Editing a minibinder against a cytochrome c

The target was cytochrome c from Thiomicrorhabdus.

Target sequence: MTKEVVEDAQAAVEASTETASAGVNGQQAYSTCIGCHGANGEGGVGPQLNNQAPADIVAKLEKYKAGEQMGPMTGMMAPMAQGLSSEQMEAIAAFIGAK

Starting binder sequence: SNEIIEEAMEEVKNKSLEELKEIVFEVVDEIRRLARLAGDRISERIVEAFAELAKFATAKQLKNIYVSLMAMKEKIEAKLKNQ

Predicted complex (target, then binder):
Amino acid sequence: MTKEVVEDAQAAVEASTETASAGVNGQQAYSTCIGCHGANGEGGVGPQLNNQAPADIVAKLEKYKAGEQMGPMTGMMAPMAQGLSSEQMEAIAAFIGAK
Amino acid sequence: SNEIIEEAMEEVKNKSLEELKEIVFEVVDEIRRLARLAGDRISERIVEAFAELAKFATAKQLKNIYVSLMAMKEKIEAKLKNQ
């Protein structure tokens, strides 16, 4: 019940994660972010994203969606974040965030 | 789809600033119309934000804005088709 069972459970979790990710395409969901953050998250009008941890990106998106004042770009980022589900935020962050 | 992103990037790769402004604002106008038809108020707000940014954008920024607008247009068109 030891090593083989753990490996089977890990494979099942990985398969489930991949299936959930296949239902929400991070690259496609990131498409509206390109205009400000660049195609590779390198920055532009908005800050660089490809140097931020995925969890930090999700936390910031959730704050923008909630209408919290995050700085001078809040008026721009709030509607962008309001268009995203939590699943899309996770997929975007996994796609563009630091690896 | 990712094809729309790649096609949009290729389309604008060699365009001048003036050409980029023209096609960007054409797509803005299209998205305004489509978003209203779809009842998509969030997309209406987003496209207005992009329109304001585009007024003073560099050519590189306009290329990125165009890609985002084309992706938005595809999503709204898909929404309308599924009515």

All structures and binding outcomes here were predicted by computation, and none was measured.

The first variant carried I65M, in the binder's fourth helix, where I65 rested against target G35. It was inferior to the starting design by the score, and the model could not place it with confidence. Glycine exposes the backbone to close packing, which a compact, branched isoleucine may have managed better than a long, flexible methionine.

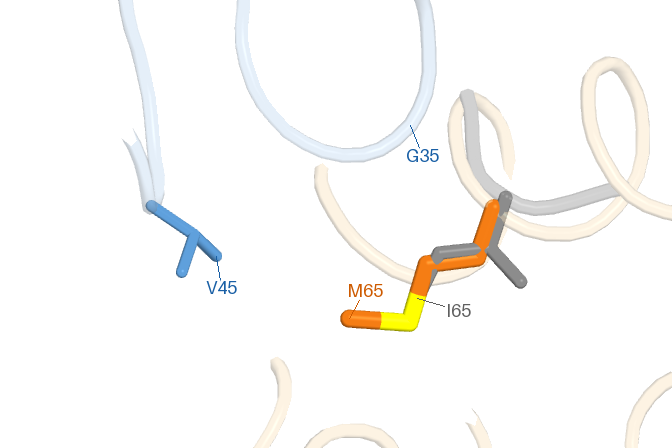
I65M near target G35 and V45, with the old side chain gray, the new one orange and target residues blue. Throughout, dashed lines are the polar contacts of just the one model drawn; some don't hold up in repeat predictions, and the text doesn't count them.

K60V changed a fourth-helix lysine that only grazed target E42. By the model, this variant was less likely to bind than the starting design, and its pose was uncertain. So faint a contact explained little, though valine may have cost a distant attraction to the glutamate or some helix stability.

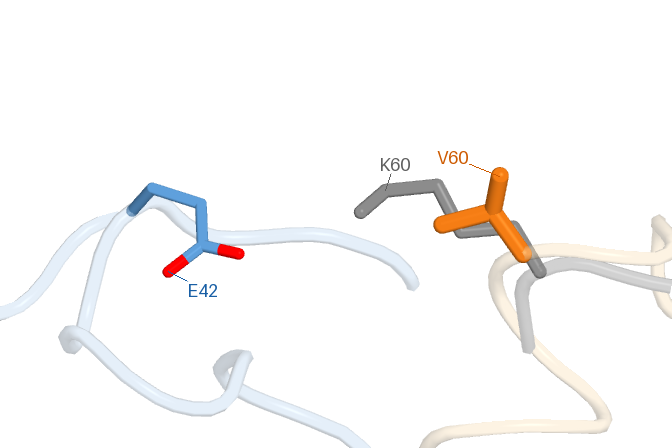
K60V beside target E42.

L53M and K60I came together. Binder L53, in the third helix, lay against target V45 and M76, while K60 brushed target E42. The pair was inferior by the score and gave no reliable pose. Losing the lysine again may have mattered, but the effect of the methionine could not be separated out.

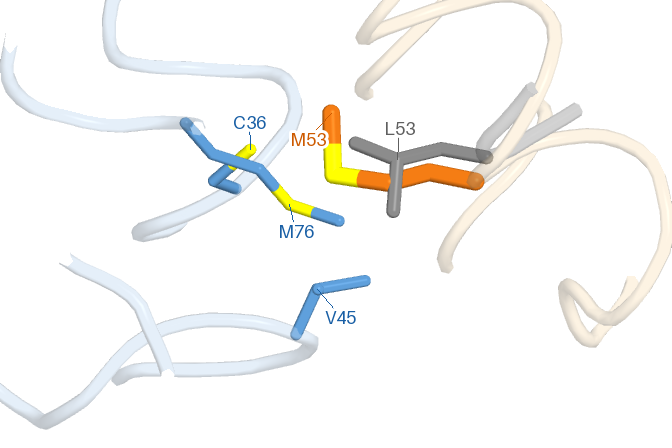
L53M with target C36, V45 and M76.

K73R altered a fourth-helix residue that had no stable contact with the target. The model rated this variant more likely to bind, and it became the running best. The arginine kept the positive charge and made no lasting contact either, so the interface offered no explanation.

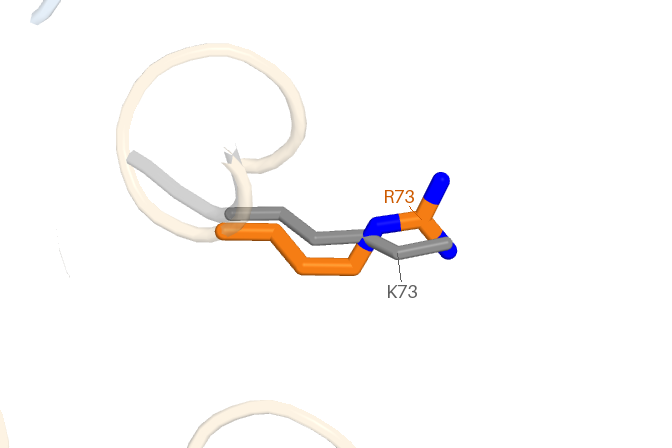
K73R, with no target residue close enough to be drawn.

The next variant combined I5V and I46Y. In the binder's first helix, I5 touched target S31 and I34, and in the third, I46 touched target P79 and M80. By the score it was inferior to the running best. V5 kept both partners, while Y46 stayed on M80, left P79 and hydrogen-bonded to the backbone of target T32. Binder I42 and A71 gained contacts with target P79 and S31, respectively, but binder R45 lost its hydrogen bond to target Q82, F50 left target M80, and Q61 left target V45. The bulky ring may have gained its bond by displacing its neighbors, although neither edit was tested alone.

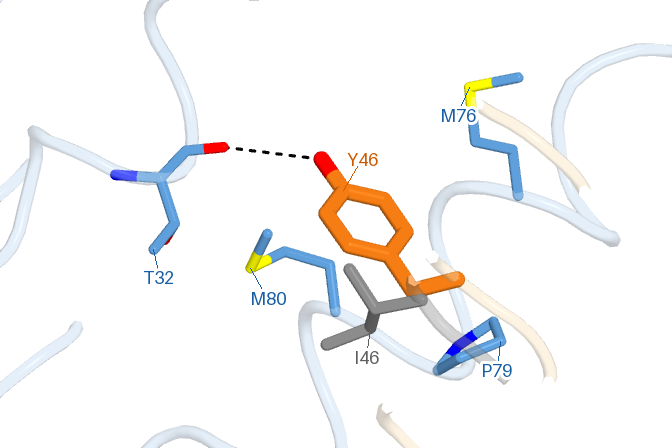
I46Y among target T32, M76, P79 and M80.

Q61L replaced a fourth-helix glutamine that leaned on target V45. The result was less likely to bind, by the model. Leucine still reached V45, but binder L53 lost that contact, and binder F50 and I65 both came away from target G35. Pairing two hydrophobic side chains looked sensible locally, yet it apparently disturbed the surrounding fit.

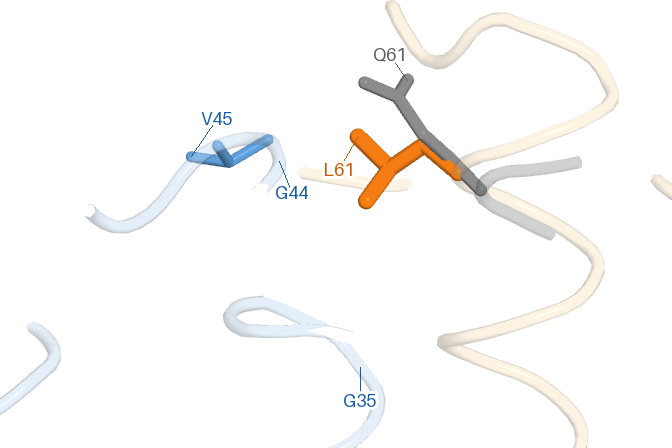
Q61L near target G35, G44 and V45.

R45L, L53W, N64M and K75Y were then made at once. Binder R45 lay on target P79 and hydrogen-bonded to target Q82, L53 touched target V45 and M76, and N64 touched target I34 and G35. Binder K75 skimmed target Q28, A29, S31 and T32. This variant was far inferior by the score, with no dependable pose. Crowding by tryptophan and the loss of arginine's hydrogen bond were both plausible causes.

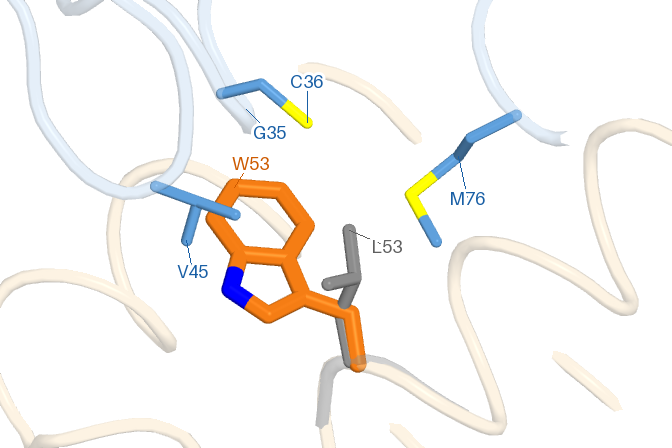
L53W laid onto the earlier design's pose, with target G35, C36, V45 and M76.

S68H changed a fourth-helix serine that sat against target T32 and hydrogen-bonded to the backbone of target S31, T32 and G35. The model judged it much less likely to bind and found no convincing placement. As a lone edit, it was especially informative. Histidine can also form hydrogen bonds, but its ring probably could not fit where the small hydroxyl had nestled against the backbone.

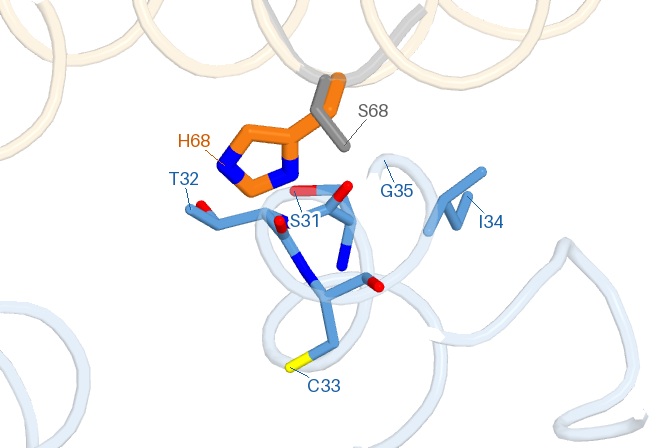
S68H laid onto the earlier design's pose, beside target S31 through G35.

I42V, R45Y, A49K and F50L all fell in the binder's third helix. I42 touched target Q82 and G83, R45 engaged target P79 and Q82, A49 touched target M76, and F50 covered target T32, G35 and M80. The score put the variant far below the running best, and its pose was unresolved. Shrinking two hydrophobic side chains while placing a charge beside methionine may have spoiled the packing, but no single edit could be blamed.

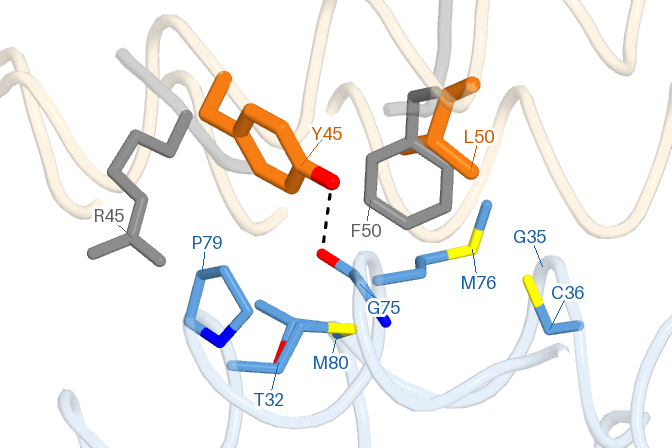
R45Y and F50L with target T32, G35, C36, M76, P79 and M80.

Q61H was paired with K75Q. Binder Q61 rested on target V45, and binder K75 only brushed target Q28, A29, S31 and T32. This variant was superior by the score, and both edits joined K73R in the running best. H61 touched target G44 as well as V45, and Q75 formed a hydrogen bond to target S31. A flat, polar ring may have suited that loop better than leucine had, while glutamine's amide offered a natural partner for serine. Either or both could have supplied the gain.

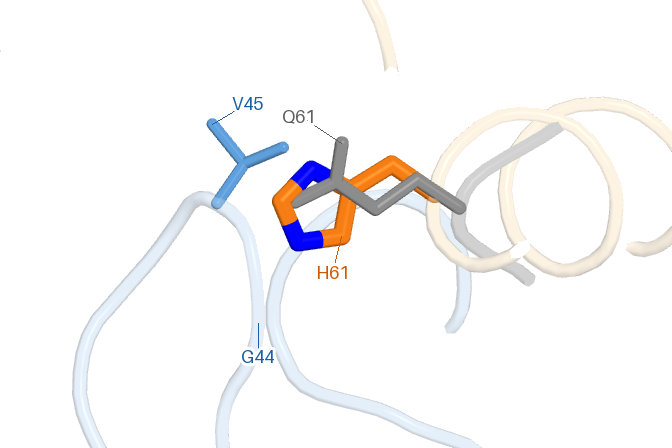
Q61H beside target G44 and V45.

Another variant brought together I5L, I42H, R45L and S68F. Binder I5 touched target I34, I42 touched target Q82 and G83, and R45 engaged target P79 and Q82. Binder S68 by now hydrogen-bonded to the backbone of target S31, T32, I34 and G35. By the model, binding was far less likely, and no trustworthy pose emerged. Phenylalanine removed the hydroxyl and added a ring, echoing S68H, though the other edits may have contributed.

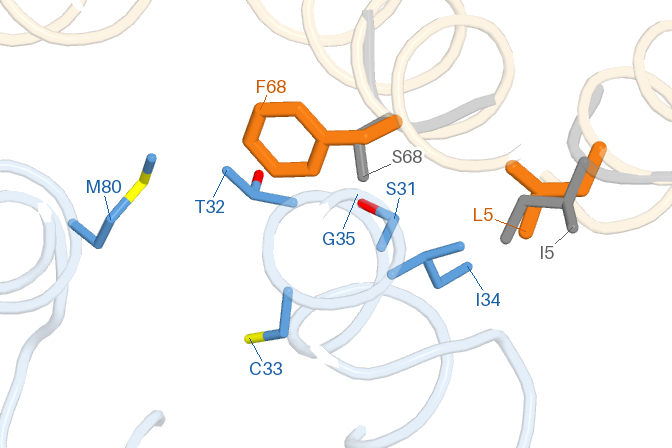
S68F and I5L laid onto the earlier design's pose, with target S31 through G35 and M80.

A78R placed a long, charged side chain at a fourth-helix position with no regular target contact. The variant was about level with the running best by the score and was not kept. Arginine found no steady partner, which probably explained why so little changed.

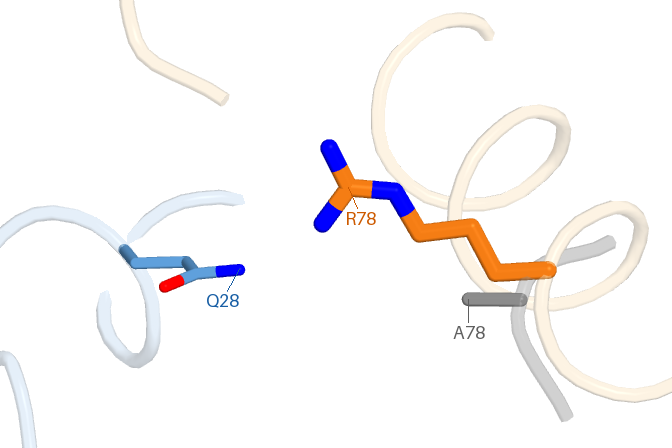
A78R near target Q28.

N2R, I5H, F50I and H61K spanned three binder helices. N2 touched and hydrogen-bonded to target Q27, I5 touched target I34, F50 covered target T32, G35 and M80, and H61 met target G44 and V45. The variant proved far inferior by the score, and the model could not settle on a pose. Isoleucine may have been unable to span the surface that phenylalanine covered, but several anchoring points had changed together.

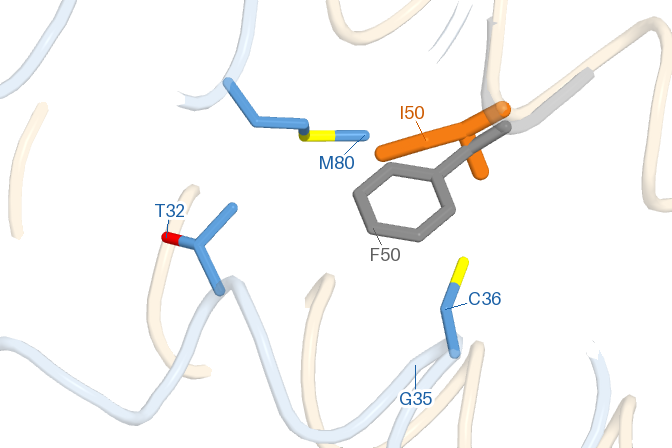
F50I laid onto the earlier design's pose, with target T32, G35, C36 and M80.

R45Y and I46R changed neighbors in the binder's third helix. R45 touched target P79 and hydrogen-bonded to target Q82, while I46 lay on target P79 and M80. The model found the pair about as likely to bind as the running best, which stayed in place. Y45 only grazed P79 and Q82, but R46 both touched P79 and M80 and hydrogen-bonded to their backbone. Binder N2 also lost its packing against target Q27. Arginine's long carbon chain and hydrogen-bonding tip may have made up for the contacts lost elsewhere.

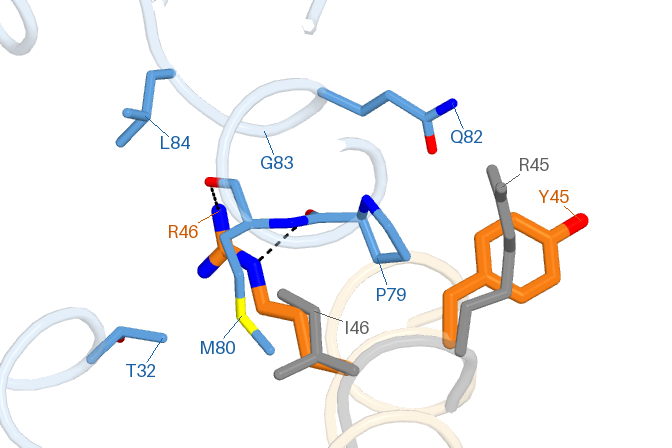
I46R and R45Y with target T32, P79, M80, Q82, G83 and L84.

I46D edited the same binder isoleucine, still resting on target P79 and M80. This variant was much less likely to bind, by the model, and lacked a credible pose. Unlike isoleucine, tyrosine or arginine, aspartate offered little nonpolar surface. It probably also put a negative charge near backbone oxygens to which it could not donate hydrogen bonds.

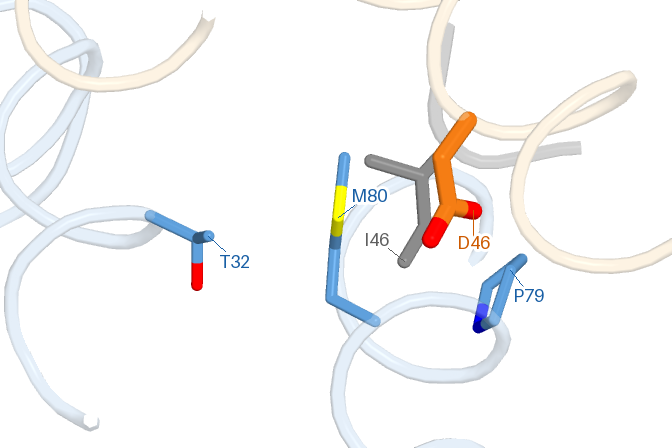
I46D near target T32, P79 and M80.

A49I enlarged a third-helix alanine that touched target M76. By the score the variant was superior, and it became the running best. I49 kept M76 and also reached target P79. The larger hydrophobic side chain most likely filled space that alanine had left open between the methionine and the proline.

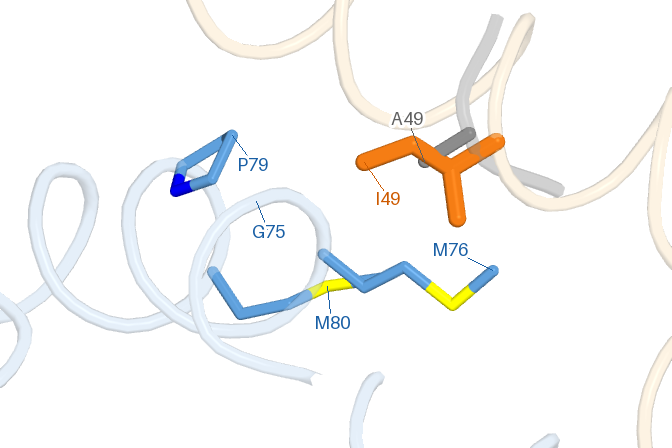
A49I with target G75, M76, P79 and M80.

S1V, N64G, I65T and Q75E followed. Binder S1, at the chain's tip, brushed target Q28. In the fourth helix, N64 touched target I34 and G35, I65 touched target G35, and Q75 hydrogen-bonded to target S31. The model rated the variant far less likely to bind and left its position uncertain. Glycine and threonine may have thinned the packing around G35, and glycine tends to loosen helices, but the individual effects were unknown.

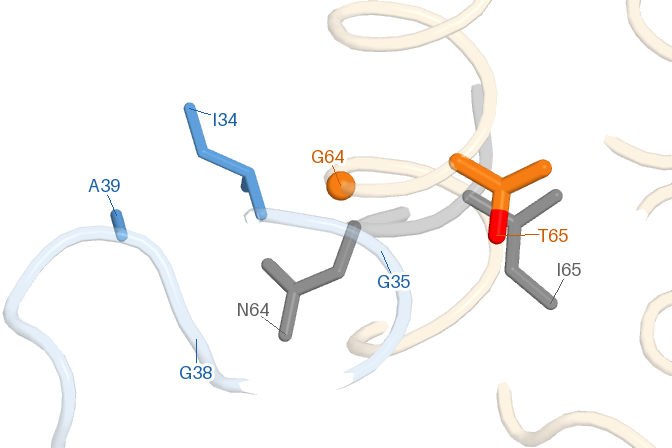
N64G and I65T beside target I34, G35, G38 and A39.

M9Q, E22R, L53I and L80I were made together. Binder M9, in the first helix, grazed target A39, and L53 lay on target V45 and M76. Binder E22 and L80, in the second and fourth helices, had no consistent target contact. The variant was superior by the score, and all four edits were kept. Q9 and I53 had the same partners as before, R22 and I80 gained none, and binder I46 lost its contact with target P79. Isoleucine may have fitted position 53 more snugly, but the contacts neither explained the gain nor singled out an edit.

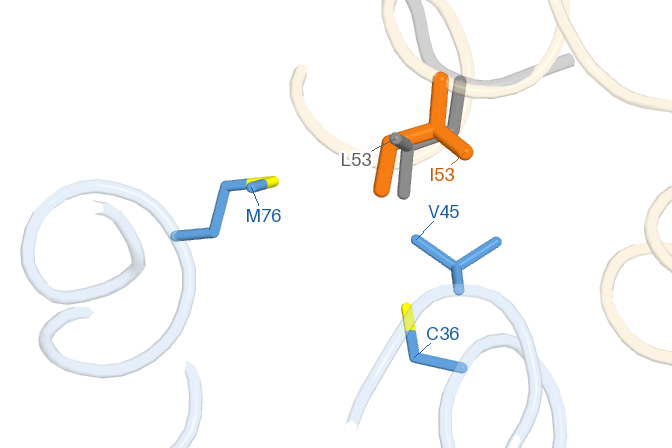
L53I with target C36, V45 and M76.

N2L, F50V, N64D and S68W each replaced a binder residue at the interface. N2 hydrogen-bonded to target Q27, F50 covered target T32, G35 and M80, N64 touched target I34 and G35, and S68 hydrogen-bonded to the target backbone around T32. Against the running best, this variant was far inferior by the score, and it could not be placed reliably. The result matched the earlier variants with a ring at 68 or a smaller residue at 50, without isolating either cause.

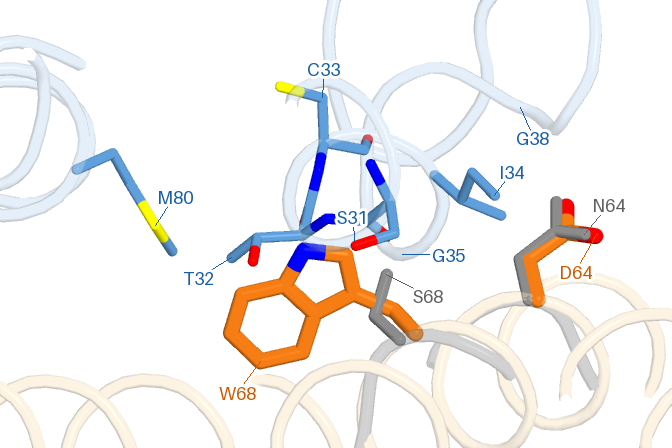
S68W and N64D laid onto the earlier design's pose, with target S31 through G35, G38 and M80.

The best design overall therefore carried M9Q, E22R, A49I, L53I, Q61H, K73R, K75Q and L80I. It was far superior to the starting design by the score, and its interface was predicted with confidence.

Final binder sequence: SNEIIEEAQEEVKNKSLEELKRIVFEVVDEIRRLARLAGDRISERIVEIFAEIAKFATAKHLKNIYVSLMAMREQIEAKIKNQ

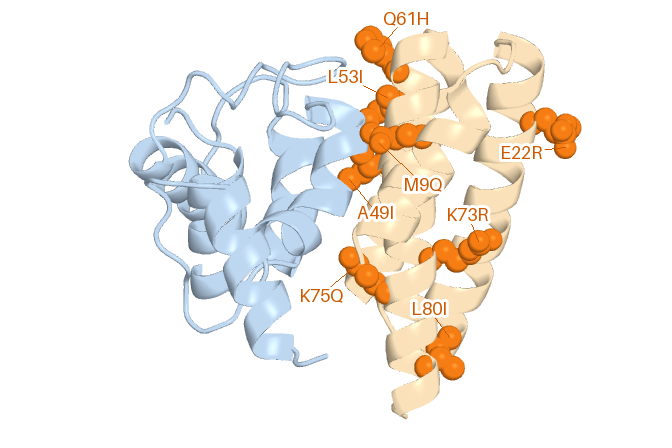
The final complex, with the target pale blue, the binder pale orange and the side chains that differ from the start as orange spheres.

The predictions favored a binder whose third and fourth helices carried most of the interface. On the third, they favored hydrophobic side chains against target V45, M76, P79 and M80: isoleucine at binder positions 46, 49 and 53, and phenylalanine at 50, which also reached target T32 and G35. Binder I42 and R45 met the target around Q82, although arginine at 46 with tyrosine at 45 did about as well as the original pair.

On the fourth helix, the predictions favored a small serine at 68, hydrogen-bonded to the target backbone from S31 to G35, with N64, I65, V67 and M72 packed around it. Histidine at 61 and glutamine at 75, tested only together, added contacts with target G44 and S31. From the first helix, binder N2 and I5 met target Q27 and I34.

The clearest things to avoid, by the model, were a ring at binder position 68 and aspartate at 46, followed by methionine at 65, leucine at 61 and valine at 60. Every variant that shrank F50 also fared much worse, though always alongside other edits. The predictions favored filling spare hydrophobic space, as A49I appeared to do, while leaving the close fit to the target's backbone undisturbed.